# Interface mutations in a nanobody designed against an HsdR N-terminal domain-containing protein

The surface that the nanobody covers combines one side of a helical segment, several strand residues and the loops near the target's C-terminus. It is rich in aromatic and aliphatic side chains, with polar groups scattered among them. The target is a type I restriction enzyme HsdR N-terminal domain-containing protein from Ornithobacterium rhinotracheale. Every structure and every effect described here is a computed prediction, not a measurement.

Target sequence: MLTPEEWVRQHVLQFLVRSLNYRPESIGTEIPVKINGLPQRADCIVYQKAQPFILCECKKPEVKITQKTMNQILRYNQEICAPWIYLTNGIQHIVAQWHDGEIQFQPFLPENSI

Starting nanobody: QVQLQQSGGGLVQAGGSLRLSCAASGRSLRSATVGWFRQAPGKEREFVGGIDLLGTTITYADSVRGRFTISRDDAKATVYLQMNSLKPEDTAVYYCATPFILESLRDESDYQIWGQGTQVTVSS

A model of the two together, with the target as the first chain:
């Protein structure tokens, strides 16, 4: 039985592969990252040309996405530097382009164009 | 800047069918949330139905449930509203829209990018 968070994550992974044509082998899960010297794990990173391309964070549905949630993914991305960020709890969806700590919200996730 | 282009409206007799299309200029809607809204003359704009970014949530207003269907065509990168069993009360300008940040499919205040609208007229 999947936990609610794992259910959301599995749907995101299936969508990335089946709908957006990313290859399963280009998607890493539970990727180590250090925040203030402490080890943490990013939920999911899509790679393109061996570089981080989309940083995905999945929360369980009862966790409301807030500014604190957004600040956490931005801190992770300071280390990862993926040009796209996707944050979801399965009900709320936030997509943004990222460049040097600044974001621009977007209505769409990018498709695999390779 | 993303713009939504709509097509497919027109005049149809009651009981008939129409399919509305919504596409983004230069971009695919297969990875975007799309909501459909309509506004009849003299009335406030109301939610018709929506499909979320993942395609796992599709929601309809009670007044159209069972008659209207939302789908996404991955090959054409287009979102459709198929309207069957049309009634005169379905007469309205129909809009597709997409949010930057989705909190609720039904809440029109979440939607910032709107199509130009297409007239649907159902004669008795």
């Amino acid at each position: 039985m999947l936990t609610p968070e794992e259910w959301v994550r599995q749907h995101v992974l299936q969508f990335l592969v089946r709908s957006l044509n990313y290859r399963p082998e280009s998607i890493g899960t539970e990727i180590p990252v250090k925040i203030n010297g402490l080890p943490q794990r990013a939920d999911c990173i899509v790679y393109q040309k061996a570089q981080p391309f989309i940083l995905c964070e999945c929360k369980k549905p009862e966790v409301k996405i807030t500014q604190k949630t957004m600040n956490q993914i931005l801190r992770y991305n300071q280390e990862i530097c993926a040009p796209w960020i996707y944050l979801t709890n399965g009900i709320q969806h936030i997509v943004a382009q990222w460049h040097d700590g600044e974001i621009q919200f977007q209505p769409f996730l990018p498709e695999n164009s390779i | 800047q993303v713009q939504l282009q709509q097509s497919g409206g027109g005049l149809v007799q009651a009981g008939g069918s129409l399919r509305l299309s919504c596409a983004a200029s230069g971009r695919s809607l297969r990875s975007a949330t799309v909501g459909w809204f309509r506004q009849a003359p003299g009335k406030e704009r109301e939610f018709v139905g929506g499909i979320d970014l993942l395609g796992t949530t599709i929601t309809y207003a009670d007044s159209v449930r069972g008659r209207f269907t939302i789908s996404r065509d991955d090959a054409k990168a287009t979102v459709y509203l198929q309207m069957n069993s049309l009634k005169p009360e379905d007469t309205a300008v129909y809009y597709c829209a997409t949010p930057f940040i989705l909190e609720s499919l039904r809440d029109e205040s979440d939607y910032q990018i709107w199509g130009q609208g297409t007239q649907v007229t159902v004669s008795s």

Residues are numbered sequentially along each chain, not by an antibody convention. In the starting model, the binder's CDR1 lies against target Phe15, Leu20, Phe108, Leu109 and Glu111. CDR2 meets target His11, Val12, Phe15, Tyr86 and His93, while CDR3 runs along target His93, Ile94 and Phe105 to Pro107. Each variant is built on the running best and compared with it, and its mutations are carried forward only where stated.

(1) Leu54Tyr seems, in the prediction, to hurt binding severely. Binder Leu54 in CDR2 nestles among target Val12, Phe15, Tyr86 and His93, whereas the tyrosine variant cannot be placed reliably on the target. A larger, rigid ring with a polar tip may fit poorly in this mostly hydrophobic site.

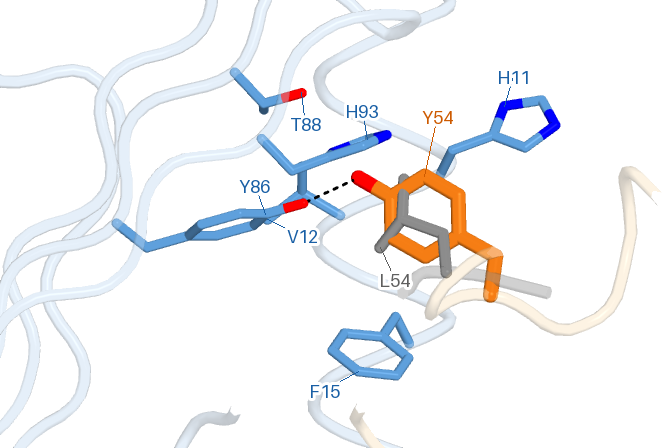
Leu54Tyr beside target Val12, Phe15, Tyr86 and His93, with the old side chain in gray, the new one in orange and target residues in blue. Only one of the repeated predictions is pictured each time, with dashes for its possible hydrogen bonds; the discussion ignores those that don't recur across predictions.

(2) Asp52Ala is predicted to weaken binding to the target greatly. Binder Asp52, also in CDR2, rests against target His93 and forms a hydrogen bond with it. Alanine has no side-chain group that could make this bond, and the variant yields no trustworthy complex, which suggests that the aspartate helps anchor the loop.

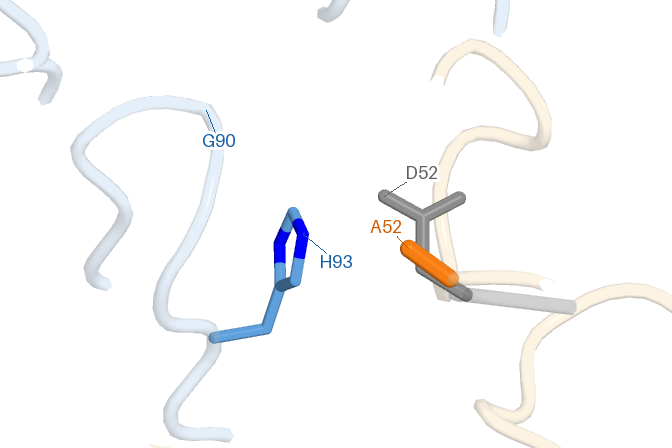
Asp52Ala with target Gly90 and His93.

(3) The Leu54Tyr+Ile101Phe variant is expected to show much weaker binding than the running best. Binder Leu54 sits in its hydrophobic site and Ile101, in CDR3, lies against target Ile94 and Phe105, but with both made aromatic no dependable binding mode emerges. Since Leu54Tyr alone has a similar outcome, little can be inferred about Ile101Phe.

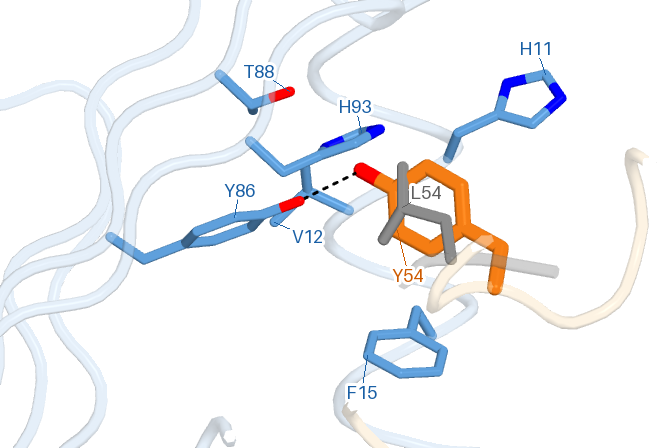
The Leu54Tyr mutation of this pair, with target His11, Val12, Phe15, Tyr86 and His93.

(4) Introduced into the binder, Arg30Lys+Phe100Tyr gives an improved predicted affinity, and the variant becomes the running best. In CDR1, Lys30 preserves the arginine's salt bridge to target Glu111 and exchanges packing against target Leu20 for a hydrogen bond to the backbone of target Ser19. In CDR3, Tyr100 covers target Phe105, Gln106 and Pro107 as the phenylalanine does. The new hydrogen bond is a plausible source of the gain, but the two contributions cannot be separated.

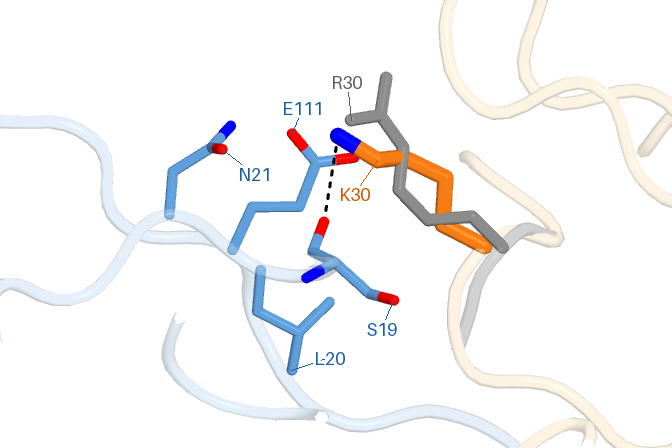
Arg30Lys with target Ser19, Leu20, Asn21 and Glu111.

(5) By the model's reckoning, the Leu54Glu variant is a weaker binder than the running best. Binder Glu54 still touches target Val12, Phe15 and His93, and its contact with target Tyr86 changes from packing to a hydrogen bond. That bond probably does not repay the cost of stripping water from a carboxylate in largely nonpolar surroundings.

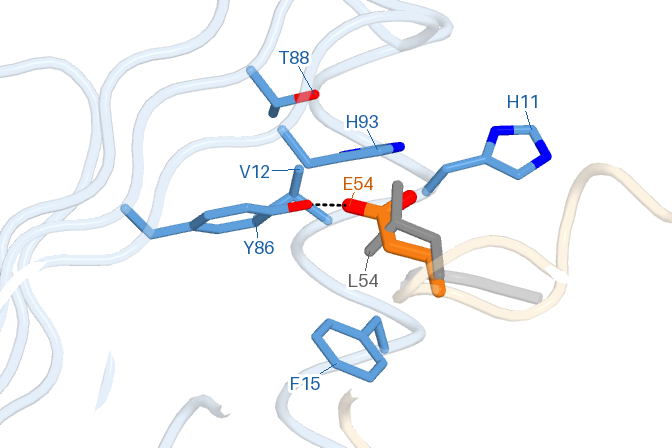
Leu54Glu among target Val12, Phe15, Tyr86, Thr88 and His93.

(6) Ser28His appears roughly neutral for modelled binding, so the serine stays. Binder Ser28 in CDR1 forms a hydrogen bond with target Glu111, while the histidine leans against the same residue. One contact seems to compensate for the other.

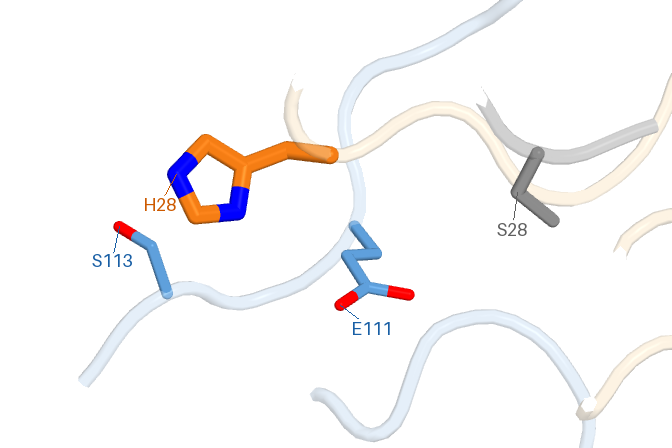
Ser28His near target Glu111 and Ser113, with the old binder superimposed on the new pose.

(7) Asp52Gln sharply weakens computed binding to the target. Binder Gln52 retains both packing and a hydrogen bond with target His93, and it also reaches target Ile91, touching it and bonding to its backbone. Elsewhere, however, the backbone-to-backbone hydrogen bond between binder Leu102 and target His93 disappears. The longer side chain may disturb the seating of CDR3, or the lost charge may matter. In either case, extra local contacts need not make a better interface.

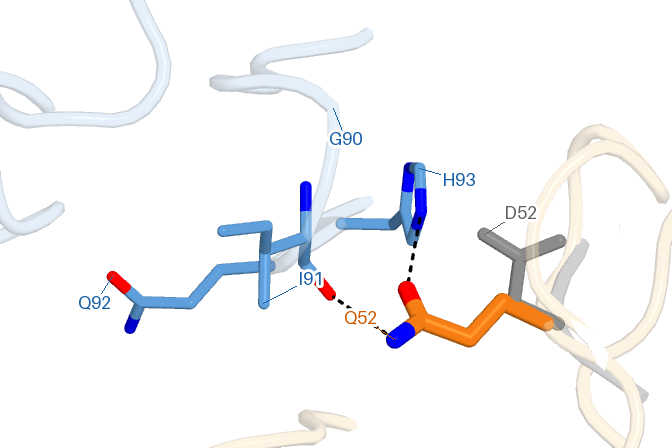
Asp52Gln with target Gly90, Ile91, Gln92 and His93.

(8) The Ser31Leu+Ile113Val variant is expected to bind more weakly than the running best. Binder Ser31 in CDR1 contacts target Phe15, Leu20 and Leu109 and forms a hydrogen bond to the backbone of the last. Leucine loses that bond and touches only target Phe15 and Ser19. In CDR3, shortening Ile113 to valine removes a contact with target Pro107, although binder Ala32 now packs there. Either mutation, or both, could account for the decline.

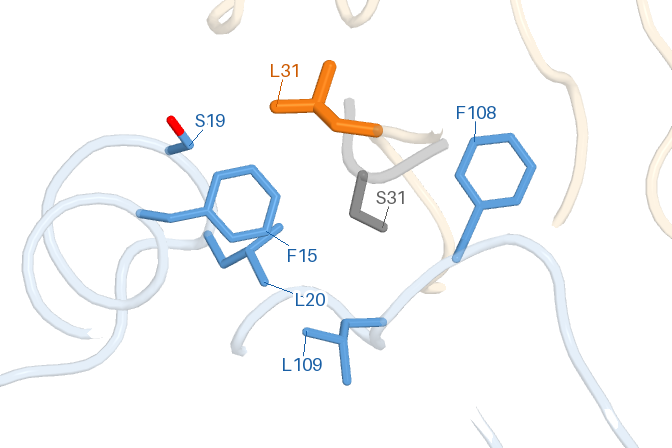
Ser31Leu with target Phe15, Ser19, Leu20, Phe108 and Leu109.

(9) Introduced into CDR1, Lys30Leu+Thr33Ile gives a predicted affinity that is severely compromised. Binder Lys30 engages target Glu111 and the backbone of target Ser19, while binder Thr33 only grazes target Pro107. The variant's position on the target is too uncertain for new contacts to be read. Leucine can make neither of the lysine's polar interactions, which offers one explanation, but Thr33Ile may also contribute.

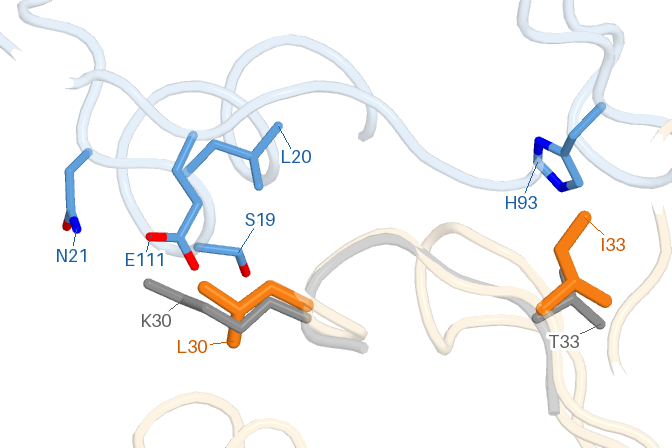
Lys30Leu+Thr33Ile with target Ser19, Leu20, Asn21, His93 and Glu111.

(10) By the model's reckoning, the Ile101Leu+Glu103Gln variant binds less well than the running best. Binder Leu101 meets target Ile94 and Phe105 just as isoleucine does. Further along CDR3, Glu103 forms a hydrogen bond with target Gln92, whereas glutamine merely brushes target Ile91 and Gln92. The cost may lie in that lost bond, in the altered branching at position 101, or in both.

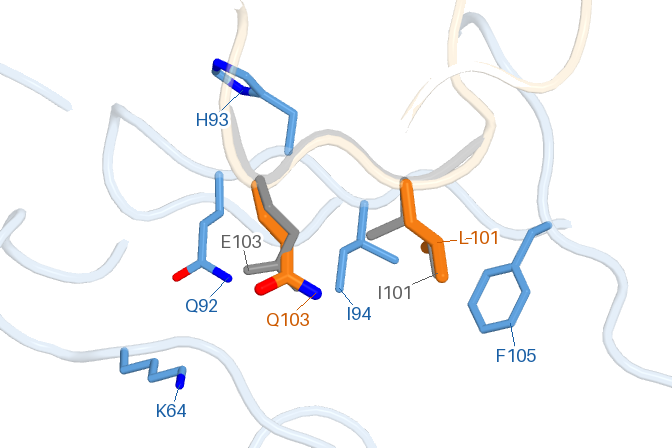
Ile101Leu+Glu103Gln with target Gln92, His93, Ile94 and Phe105.

(11) Ala32Ile seems to help predicted binding and is carried forward. At this stage binder Ala32 in CDR1 scarcely reaches target Pro107, while isoleucine packs against both target Pro107 and Phe108, probably filling nonpolar space that a methyl group leaves open. The surrounding contacts shift as well. Binder Val2 gains contact with target Pro107, binder Lys30 with target Leu20, and binder Asp74 forms a hydrogen bond with target Ser19. In exchange, binder Arg27 leaves target Phe108, and binder Ser31 loses both its contact with target Leu20 and its bond to the backbone of target Leu109.

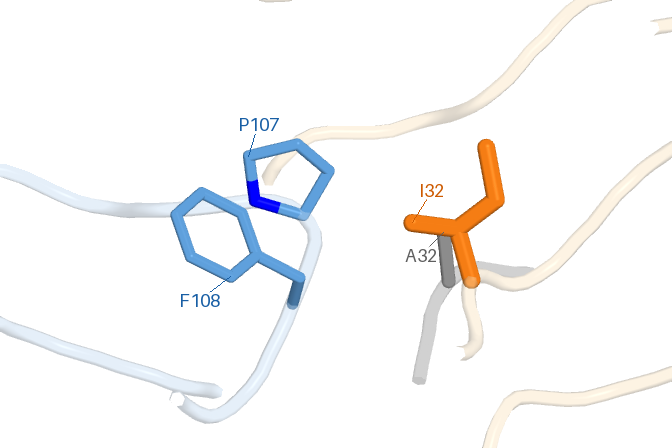
Ala32Ile with target Pro107 and Phe108.

(12) Glu103Asn+Ser104Asn is predicted to strengthen binding to the target, and both CDR3 mutations enter the running best. In the design carrying Ile32, binder Glu103 makes only glancing contact with target Ile91 and Gln92. The shorter, neutral Asn103 restores a hydrogen bond to target Gln92. Binder position 104 has no consistent target contact as either serine or asparagine. The restored bond is the visible candidate for the gain, although an indirect effect of Asn104 on the loop cannot be excluded.

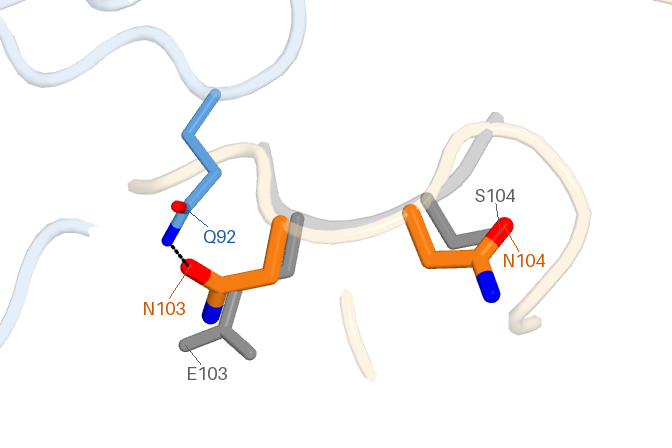
Glu103Asn+Ser104Asn with target Gln92.

(13) The Tyr100Asp variant is expected to show weaker binding than the running best. Binder Tyr100 spans target Phe105, Gln106 and Pro107, but aspartate reaches only the first of these. A short, charged side chain is presumably a poor substitute for a broad ring on this surface.

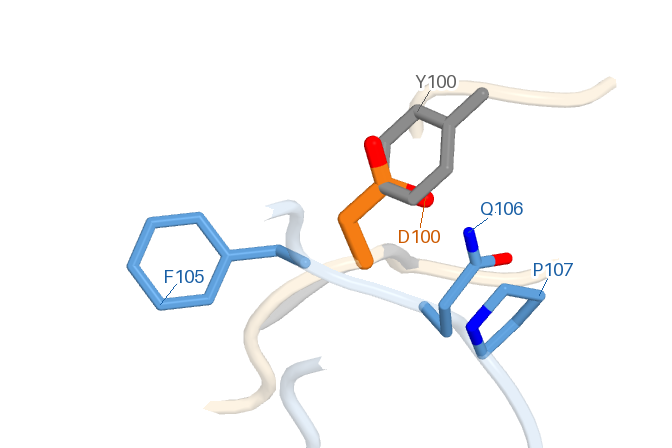
Tyr100Asp with target Phe105, Gln106 and Pro107.

(14) Introduced together, Leu54Pro+Tyr100Trp gives a greatly reduced computed affinity. The mutations replace the binder leucine beside target Phe15 and Tyr86 and the tyrosine over target Phe105 to Pro107, and no convincing arrangement of the two proteins results. Proline may distort CDR2 and underfill the leucine's site, and tryptophan may be too large, but neither is tested alone.

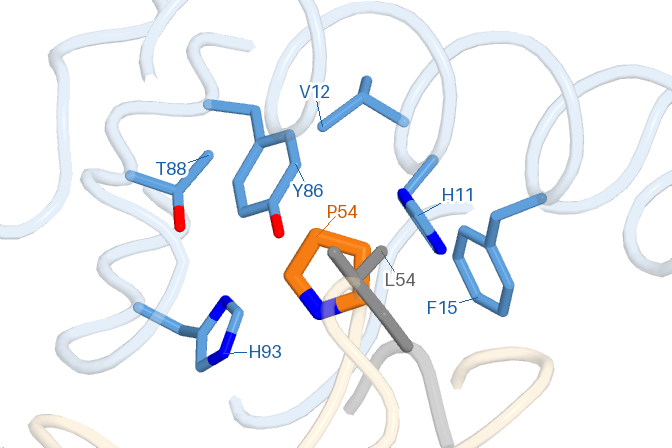
Leu54Pro near target Val12, Phe15, Tyr86 and His93, with the variant superimposed on the earlier design's pose.

(15) In the model's estimate, the Leu29Arg+Asp52Trp variant is a far weaker binder than the running best. In CDR1, Leu29 lies against target Phe108, while arginine contacts target Glu111 instead. Binder Trp52 touches target Gly90 and gives up the aspartate's packing and hydrogen bond with target His93, and binder Leu54 gains a contact with target His11. The outcome agrees with the other replacements of Asp52, although the lost hydrophobic contact at position 29 may add to it.

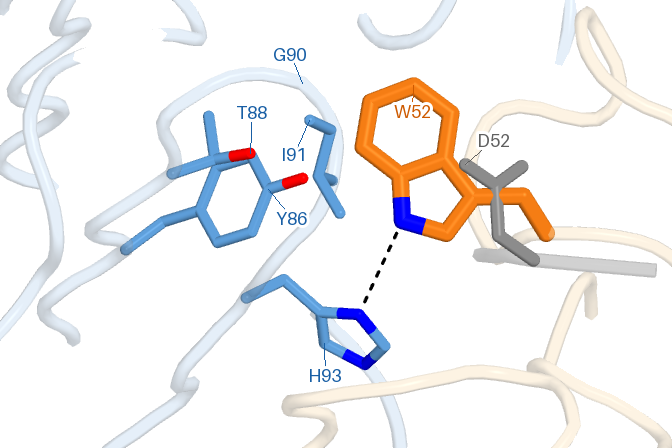
Asp52Trp with target Tyr86, Thr88, Gly90, Ile91 and His93.

(16) Ile101Tyr appears to hurt modelled binding. Both side chains lie against target Ile94 and Phe105, so the contacts do not explain the difference. A compact aliphatic residue may simply suit this nonpolar patch better than a ring bearing a hydroxyl.

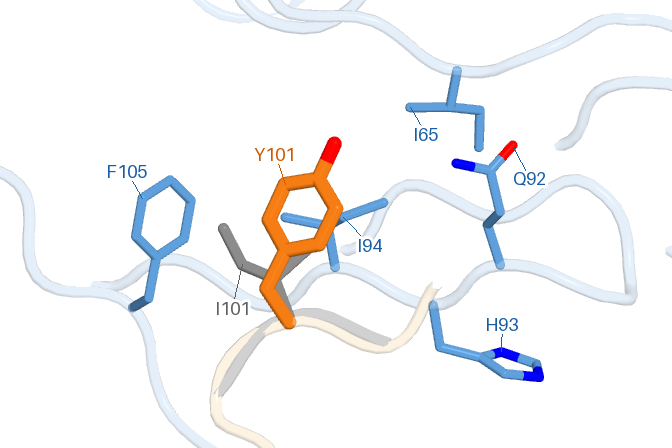
Ile101Tyr with target Ile65, Gln92, His93, Ile94 and Phe105.

(17) The Tyr100Thr+Ile101Met variant is expected to bind more weakly than the running best. Binder Thr100 keeps target Phe105 but loses target Gln106 and Pro107, while binder Met101 preserves the contacts with target Ile94 and Phe105. The reduced coverage echoes Tyr100Asp, though the more flexible methionine may share responsibility.

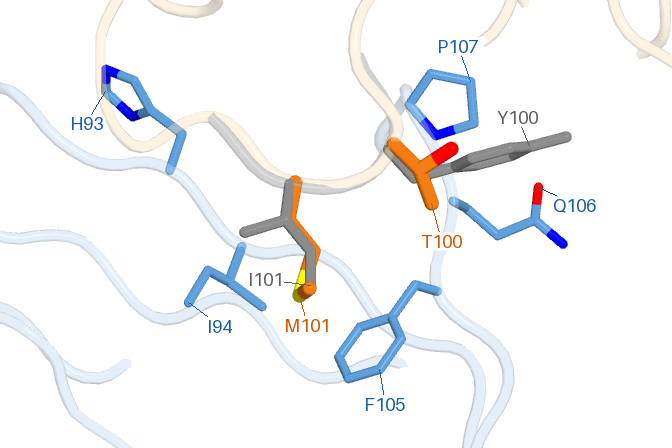
Tyr100Thr+Ile101Met with target Ile94, Phe105, Gln106 and Pro107.

The best design overall is variant 12, which differs from the start by Arg30Lys+Ala32Ile+Phe100Tyr+Glu103Asn+Ser104Asn. It is predicted to bind far better than the starting nanobody, and its interface is modelled with confidence.

Final nanobody: QVQLQQSGGGLVQAGGSLRLSCAASGRSLKSITVGWFRQAPGKEREFVGGIDLLGTTITYADSVRGRFTISRDDAKATVYLQMNSLKPEDTAVYYCATPYILNNLRDESDYQIWGQGTQVTVSS

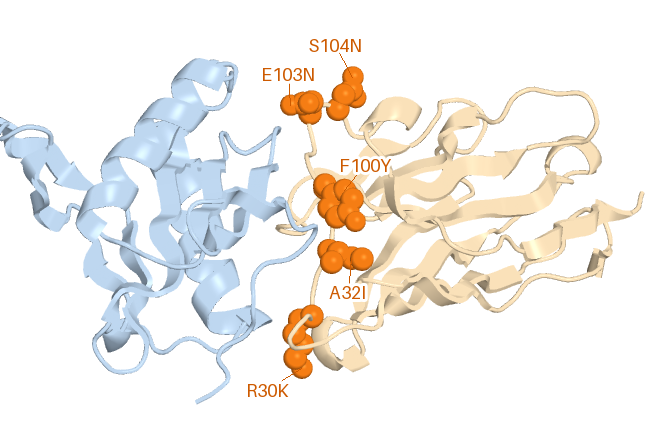
The whole final complex, with the target in pale blue, the binder in pale orange and the side chains that differ from the start as orange spheres.

Against this target, the predictions favor a CDR2 that keeps Asp52 bonded to target His93 and Leu54 among target Val12, Phe15 and Tyr86, with binder Leu53 packed alongside. In CDR1 they favor a branched hydrophobic residue, Ile32, over target Pro107 and Phe108, while position 28 accepts serine or histidine. In CDR3 they favor a ring such as Tyr100 across target Phe105 to Pro107, the aliphatic Ile101 against target Ile94 and Phe105, and probably an intact backbone bond from Leu102 to target His93. Support is less direct, coming only from paired mutations, for the nonpolar Leu29 against target Phe108, the positive Lys30 near target Glu111, the small Ser31, and the amide of Asn103 bonded to target Gln92.

The predictions disfavor replacing binder Asp52, even with a residue that makes more contacts. They also argue against tyrosine or a negative charge at position 54, a short polar side chain at position 100 and tyrosine at position 101. The favored binder preserves the CDR2 contacts around target His93, fills the nonpolar space beside target Pro107 and Phe108, and offers polar partners to target Gln92 and Glu111.